Engineer: The binder covers a patch of strands, helices and loops on a DUF424 domain-containing protein from Parvarchaeum.

The target is: MAFSMKIHNKGESNEIIAVCDSALLGKTLNDDEKEIEFLVSPDFYGNETLEWDEIKIALIRGSNINIIGNDVVELASKEGIINQNNTIDINGIKHAQVYVI

The starting 67-residue minibinder is: KVESSDAYLDFEVKGKDIRIPLFRDLEIQKEETNEFLEDLKDEFDDEDLAVIYHQIQSARLLYLKNN

How do they meet?

Analyst: The binder's second helix lies across target I36, F38 and F44, while its first meets target E35 and E37. All structures and binding changes here are computed predictions, not observations.

Engineer: Call the best binder so far the parent sequence. How do D46N, H54L, Q55L and L61I, in the second helix, change affinity?

Analyst: They probably lower it sharply. In the parent, H54 rests on target F44, Q55 on target I16, and L61 on target I36, F38 and H95. The variant has no reliable placement, so the cause is unclear.

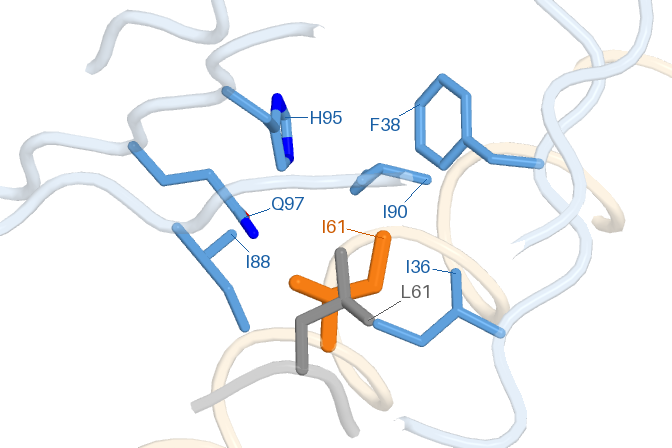
L61I beside target I36, F38 and H95, with the old side chain gray, the new orange and target residues blue. Each close-up shows one of several predicted models, with close polar atoms joined by dashes; the text goes by what most predictions agree on, which may be fewer bonds.

Engineer: Can H54T out-bind the parent sequence?

Analyst: Yes, it is predicted to, and it is kept. Threonine retains target F44 and adds Y45. Binder Q57 gains a hydrogen bond to target L39's backbone, and binder S58 switches one from target Q97 to H95. The smaller side chain may let the helix settle closer.

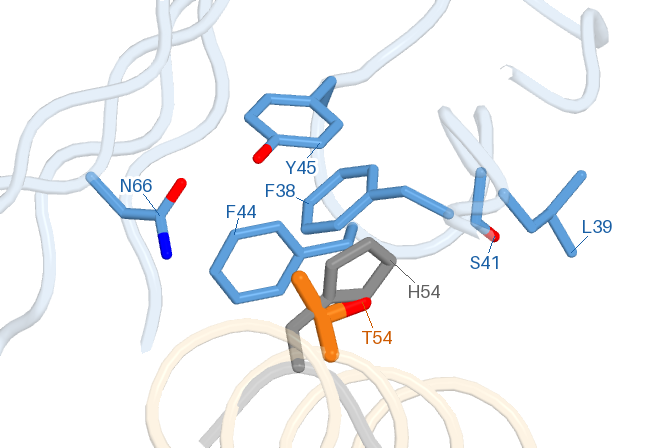
H54T near target F44 and Y45.

Engineer: Do V2Q and F23R in loops, with E38D in the first helix, sacrifice binding strength?

Analyst: No, predicted strength improves, and all three carry forward. None has a steady target contact before or after, so contacts don't explain the gain.

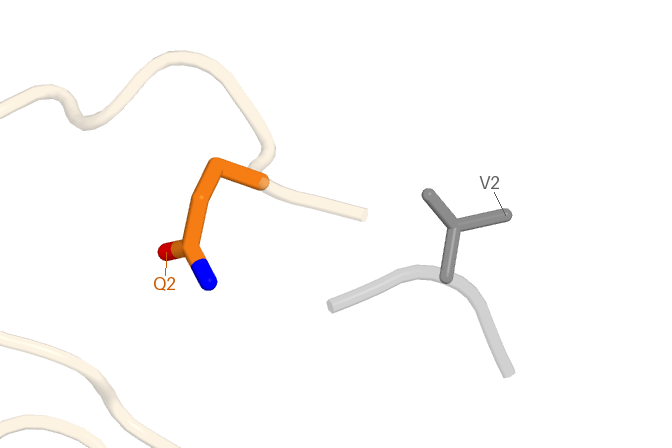
V2Q, with the old binder overlaid on the new pose and no target residue close enough to draw.

Engineer: How does R60L, in the second helix, change affinity?

Analyst: It probably lowers it greatly. Arginine donates a hydrogen bond to target E35's backbone; leucine cannot, and leans on target I36 instead. Binder L26 also loses its backbone bond to target E35, suggesting that R60 helps hold both helices against that strand.

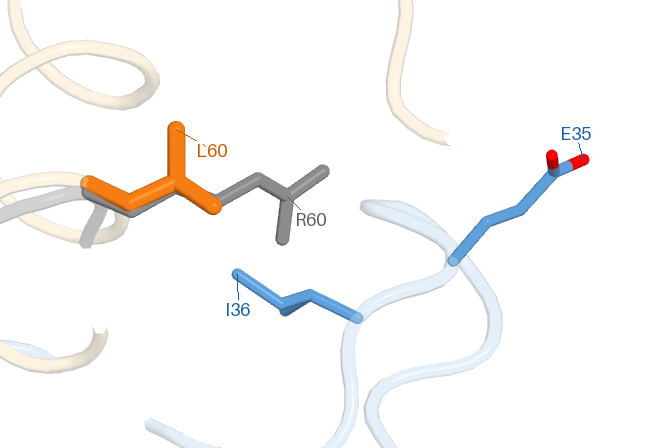
R60L beside target E35 and I36.

Engineer: Can R60L with E3Y in a loop and E43K in the first helix out-bind the parent?

Analyst: No, it is predicted to fall far short. Positions 3 and 43 engage the target in neither design, and L60 has no steady contact. Both hydrogen bonds to target E35 disappear again.

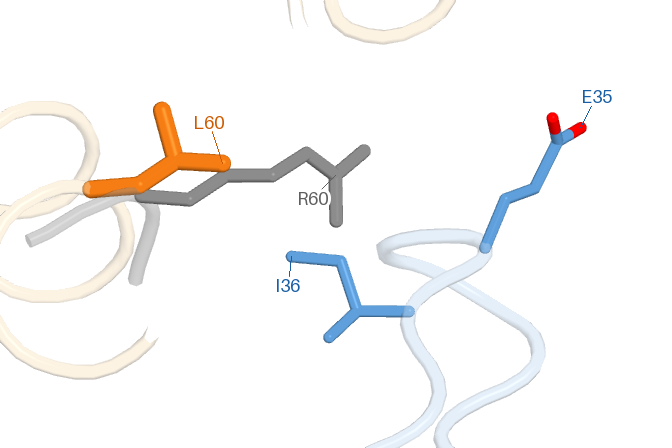
R60L in this design, with target E35 and I36.

Engineer: Do E47W, Q55I, S58A and L61F, along the second helix, sacrifice strength?

Analyst: Yes, heavily in the prediction, with no dependable pose. The parent's E47 hydrogen-bonds to target H8, and its S58 to target N66 and H95. Trading those polar groups for hydrophobic ones may hurt, but no substitution is isolated.

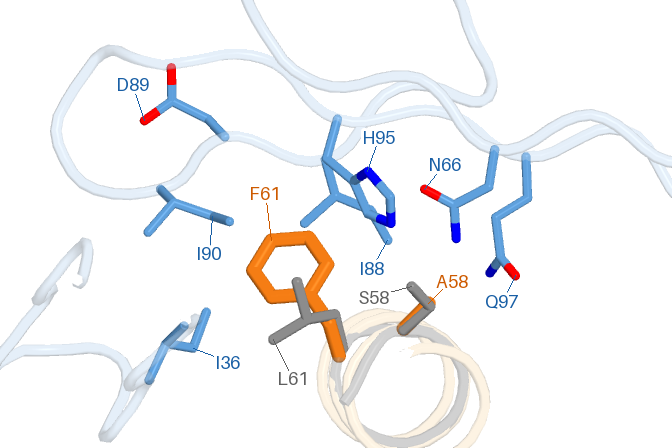
L61F and S58A, overlaid on the earlier pose, near target I36, N66 and H95.

Engineer: How do S58G, L62F and L64Y in that helix change affinity?

Analyst: They probably reduce it steeply. F62 reaches much further than leucine, covering target N86 to I88 and H95 to Q97, while Y64 lacks steady contact. Glycine gives up serine's hydrogen bonds and may loosen the helix, perhaps outweighing the added packing.

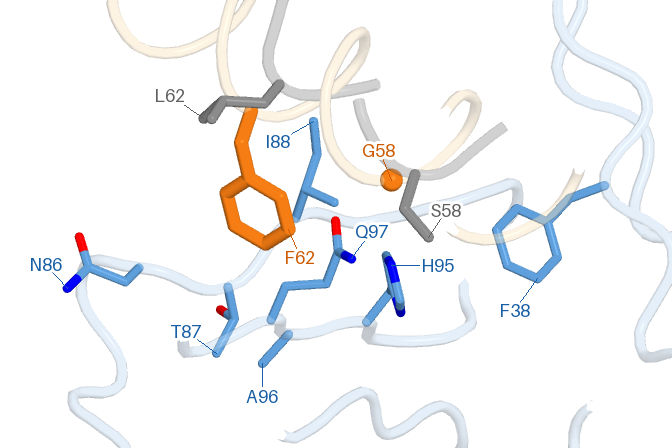
L62F and S58G near target I88, H95 and Q97.

Engineer: Can L61F alone out-bind the parent sequence?

Analyst: No, its modelled binding is far weaker. Leucine sits among target I36, F38, I88 and I90. Phenylalanine keeps these and adds target H95, but binder T54 loses target Y45, and binder Q57 its bond to target L39. The larger ring may shift the helix.

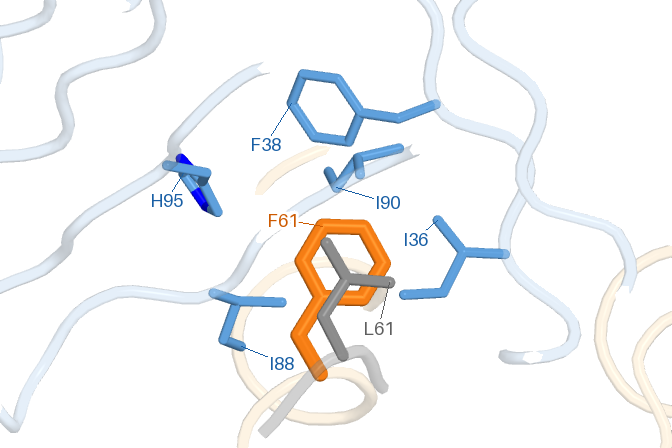
L61F among target I36, F38, I88, I90 and H95.

Engineer: Do K1R and R24E in loops, V13I in the first strand and Y53H in the second helix sacrifice strength?

Analyst: No, computed strength improves, and all four join the parent sequence. I13 grazes target N9 and N14, position 24 still brushes target E35, and H53 touches target L39 less than tyrosine does. Elsewhere, binder E12 gains a backbone hydrogen bond to target N14, while binder A50 and L61 add target F44 and H95 respectively. The benefit may be indirect.

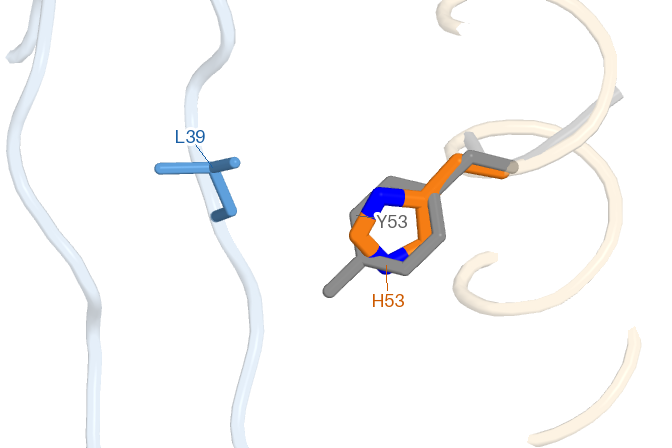
Y53H beside target L39.

Engineer: How do D46Q, E47M, Q57H and S58N, in the second helix, change affinity?

Analyst: They probably lower it severely, and no trustworthy pose emerges. Methionine cannot replace E47's salt bridge to target K6, and the changes at 57 and 58 may disturb hydrogen bonds to target L39, N66 and H95.

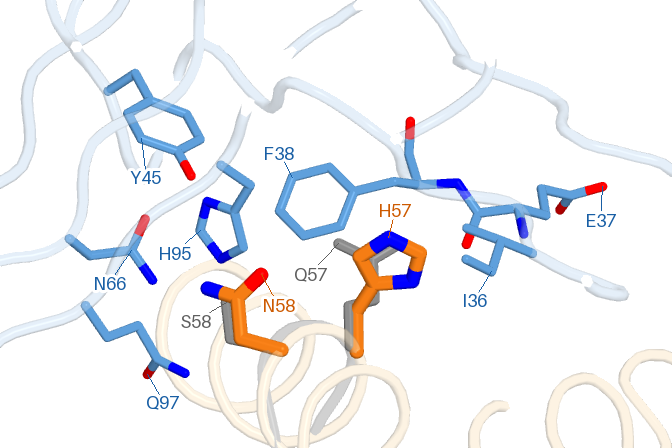
S58N and Q57H, overlaid on the earlier pose, near target F38, N66 and H95.

Engineer: Can a design with E12M, A50Q, T54I and L62V out-bind the parent?

Analyst: No, it is expected to trail badly, and its placement is uncertain. The parent's small A50 and T54 both lie against target F44, where bulkier replacements may not fit.

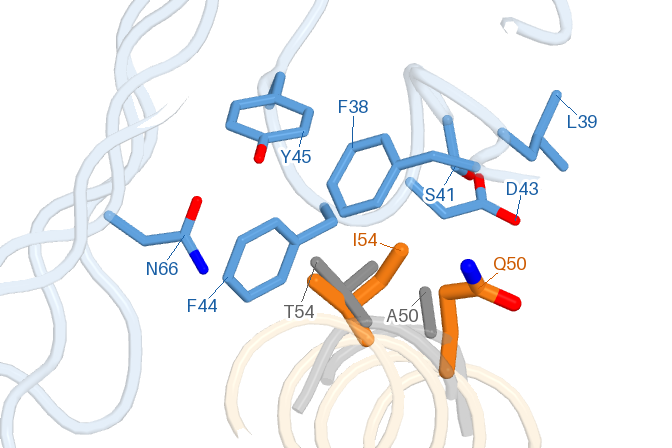
T54I and A50Q near target D43, F44 and Y45.

Engineer: Do E12D, V51A, L61Y and L64I sacrifice strength?

Analyst: Yes, a large loss is predicted, without a settled pose. Alanine would offer less than V51 to target H8 and F44, and tyrosine would bring bulk and a hydroxyl into L61's largely hydrophobic site. Either could contribute.

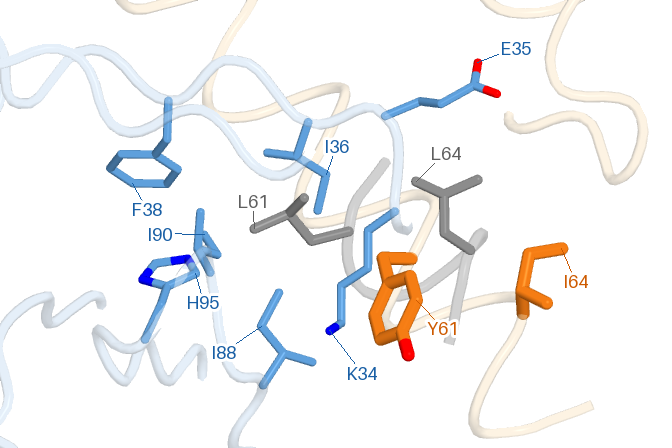
L61Y and L64I near target K34, I36 and F38.

Engineer: How do E24L, E47L, Q57S and L61K change affinity?

Analyst: They probably cut it sharply. With no reliable pose, I can only infer costs from losing the salt bridge to target K6 and putting a charge where leucine meets target I36, F38 and I88.

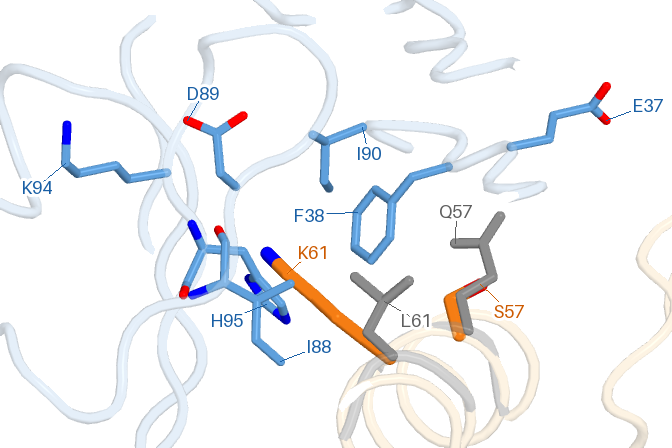
L61K and Q57S, overlaid on the earlier pose, near target F38, I88 and I90.

Engineer: Can the loop substitution K14G out-bind the parent sequence?

Analyst: No, the prediction is roughly a tie, so lysine stays. It only skims target N9 and N14, and glycine still skims the latter, so the side chain seems to contribute little.

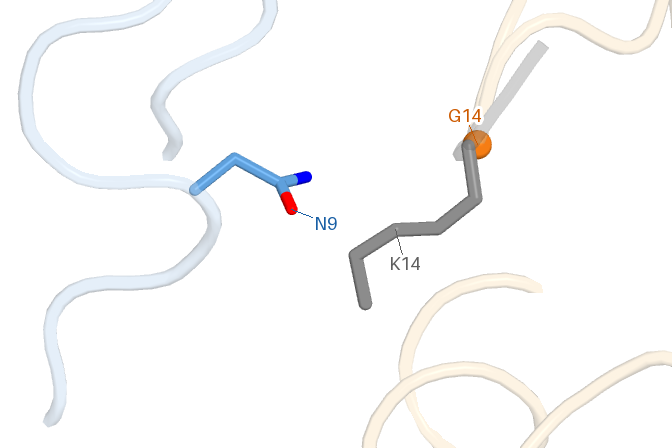
K14G near target N9.

Engineer: Do I13V, E24R, L26N and L61I sacrifice strength?

Analyst: Yes, much predicted strength is lost. The first two restore starting residues at the interface's margin. Binder N26 keeps the backbone bond to target E35 but loses leucine's packing against target E37. I61 keeps leucine's partners, though binder S58 stops packing against target H95. Lost packing or isoleucine's branching could matter.

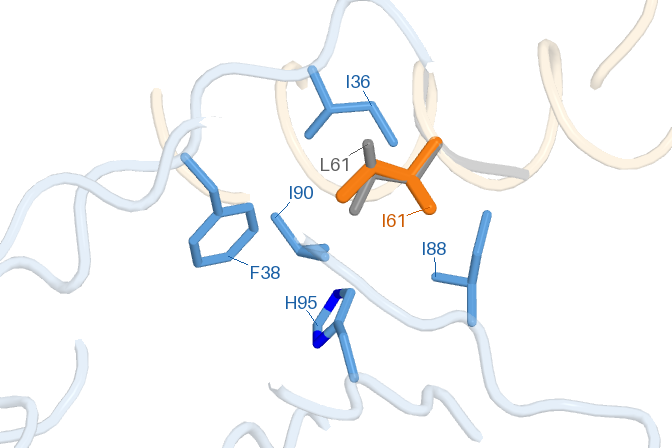
L61I among target I36, F38, I88 and H95.

Engineer: How do E12D, K14P, E47R and L61F change affinity?

Analyst: They probably weaken it greatly. Positions 12 and 14 lose touch with target N14, and R47 puts a positive charge near target K6 in place of a salt bridge. L61F, already costly alone, prevents blaming the charge reversal specifically.

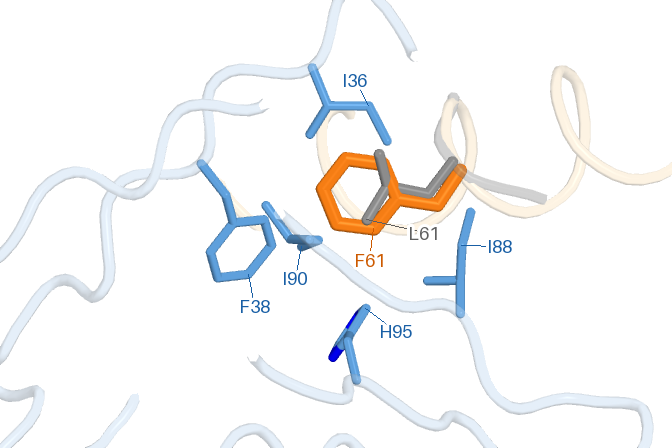
L61F beside target I36, F38 and I90.

Engineer: Can E47D, T54Q, R60L and L61A together out-bind the parent?

Analyst: No, predicted binding falls far below it, with no credible placement. Beyond losing arginine's bond to target E35, the design shortens the acid facing target K6, lengthens the residue on target F44 and Y45, and probably underfills leucine's site.

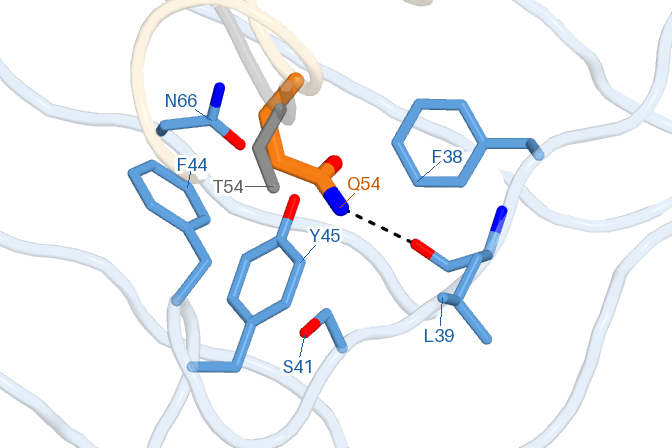
T54Q near target F44 and Y45.

Engineer: Does D46S, in the second helix, sacrifice strength?

Analyst: No, modelled strength is about preserved, and the parent sequence stays. Either residue only brushes target D43. Binder S58 loses a backbone hydrogen bond to target Q97, apparently at little cost.

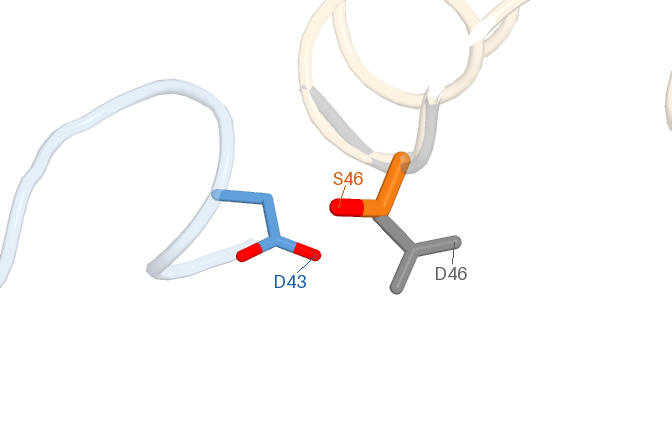
D46S beside target D43.

Engineer: Which design is best overall?

Analyst: The one carrying K1R, V2Q, V13I, F23R, R24E, E38D, Y53H and H54T. It is predicted to bind far better than the start, with a confidently modelled interface.

Its sequence is: RQESSDAYLDFEIKGKDIRIPLREDLEIQKEETNEFLDDLKDEFDDEDLAVIHTQIQSARLLYLKNN

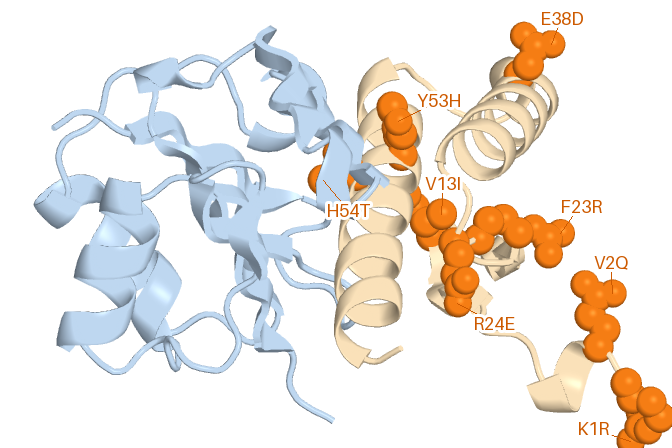
The final complex, with the target pale blue, the binder pale orange and side chains differing from the start as orange spheres.

Engineer: What does this target want from a binder?

Analyst: The predictions favor a closely fitted second helix. Single substitutions support threonine over histidine at 54, against target F44 and Y45; arginine at 60, bonding to target E35's backbone; and leucine over phenylalanine at 61, among target I36, F38, I88 and I90.

Combined substitutions point less firmly to glutamate at 47 for target K6 and H8, compact nonpolar residues at 50 and 51 for target F44, glutamine at 57 for target L39's backbone, serine at 58 for target N66 and H95, and leucine at 26 for target E35 and E37. The predictions disfavor aromatic bulk at 61 and designs that trade the helix's hydrogen bonds for extra hydrophobic contact.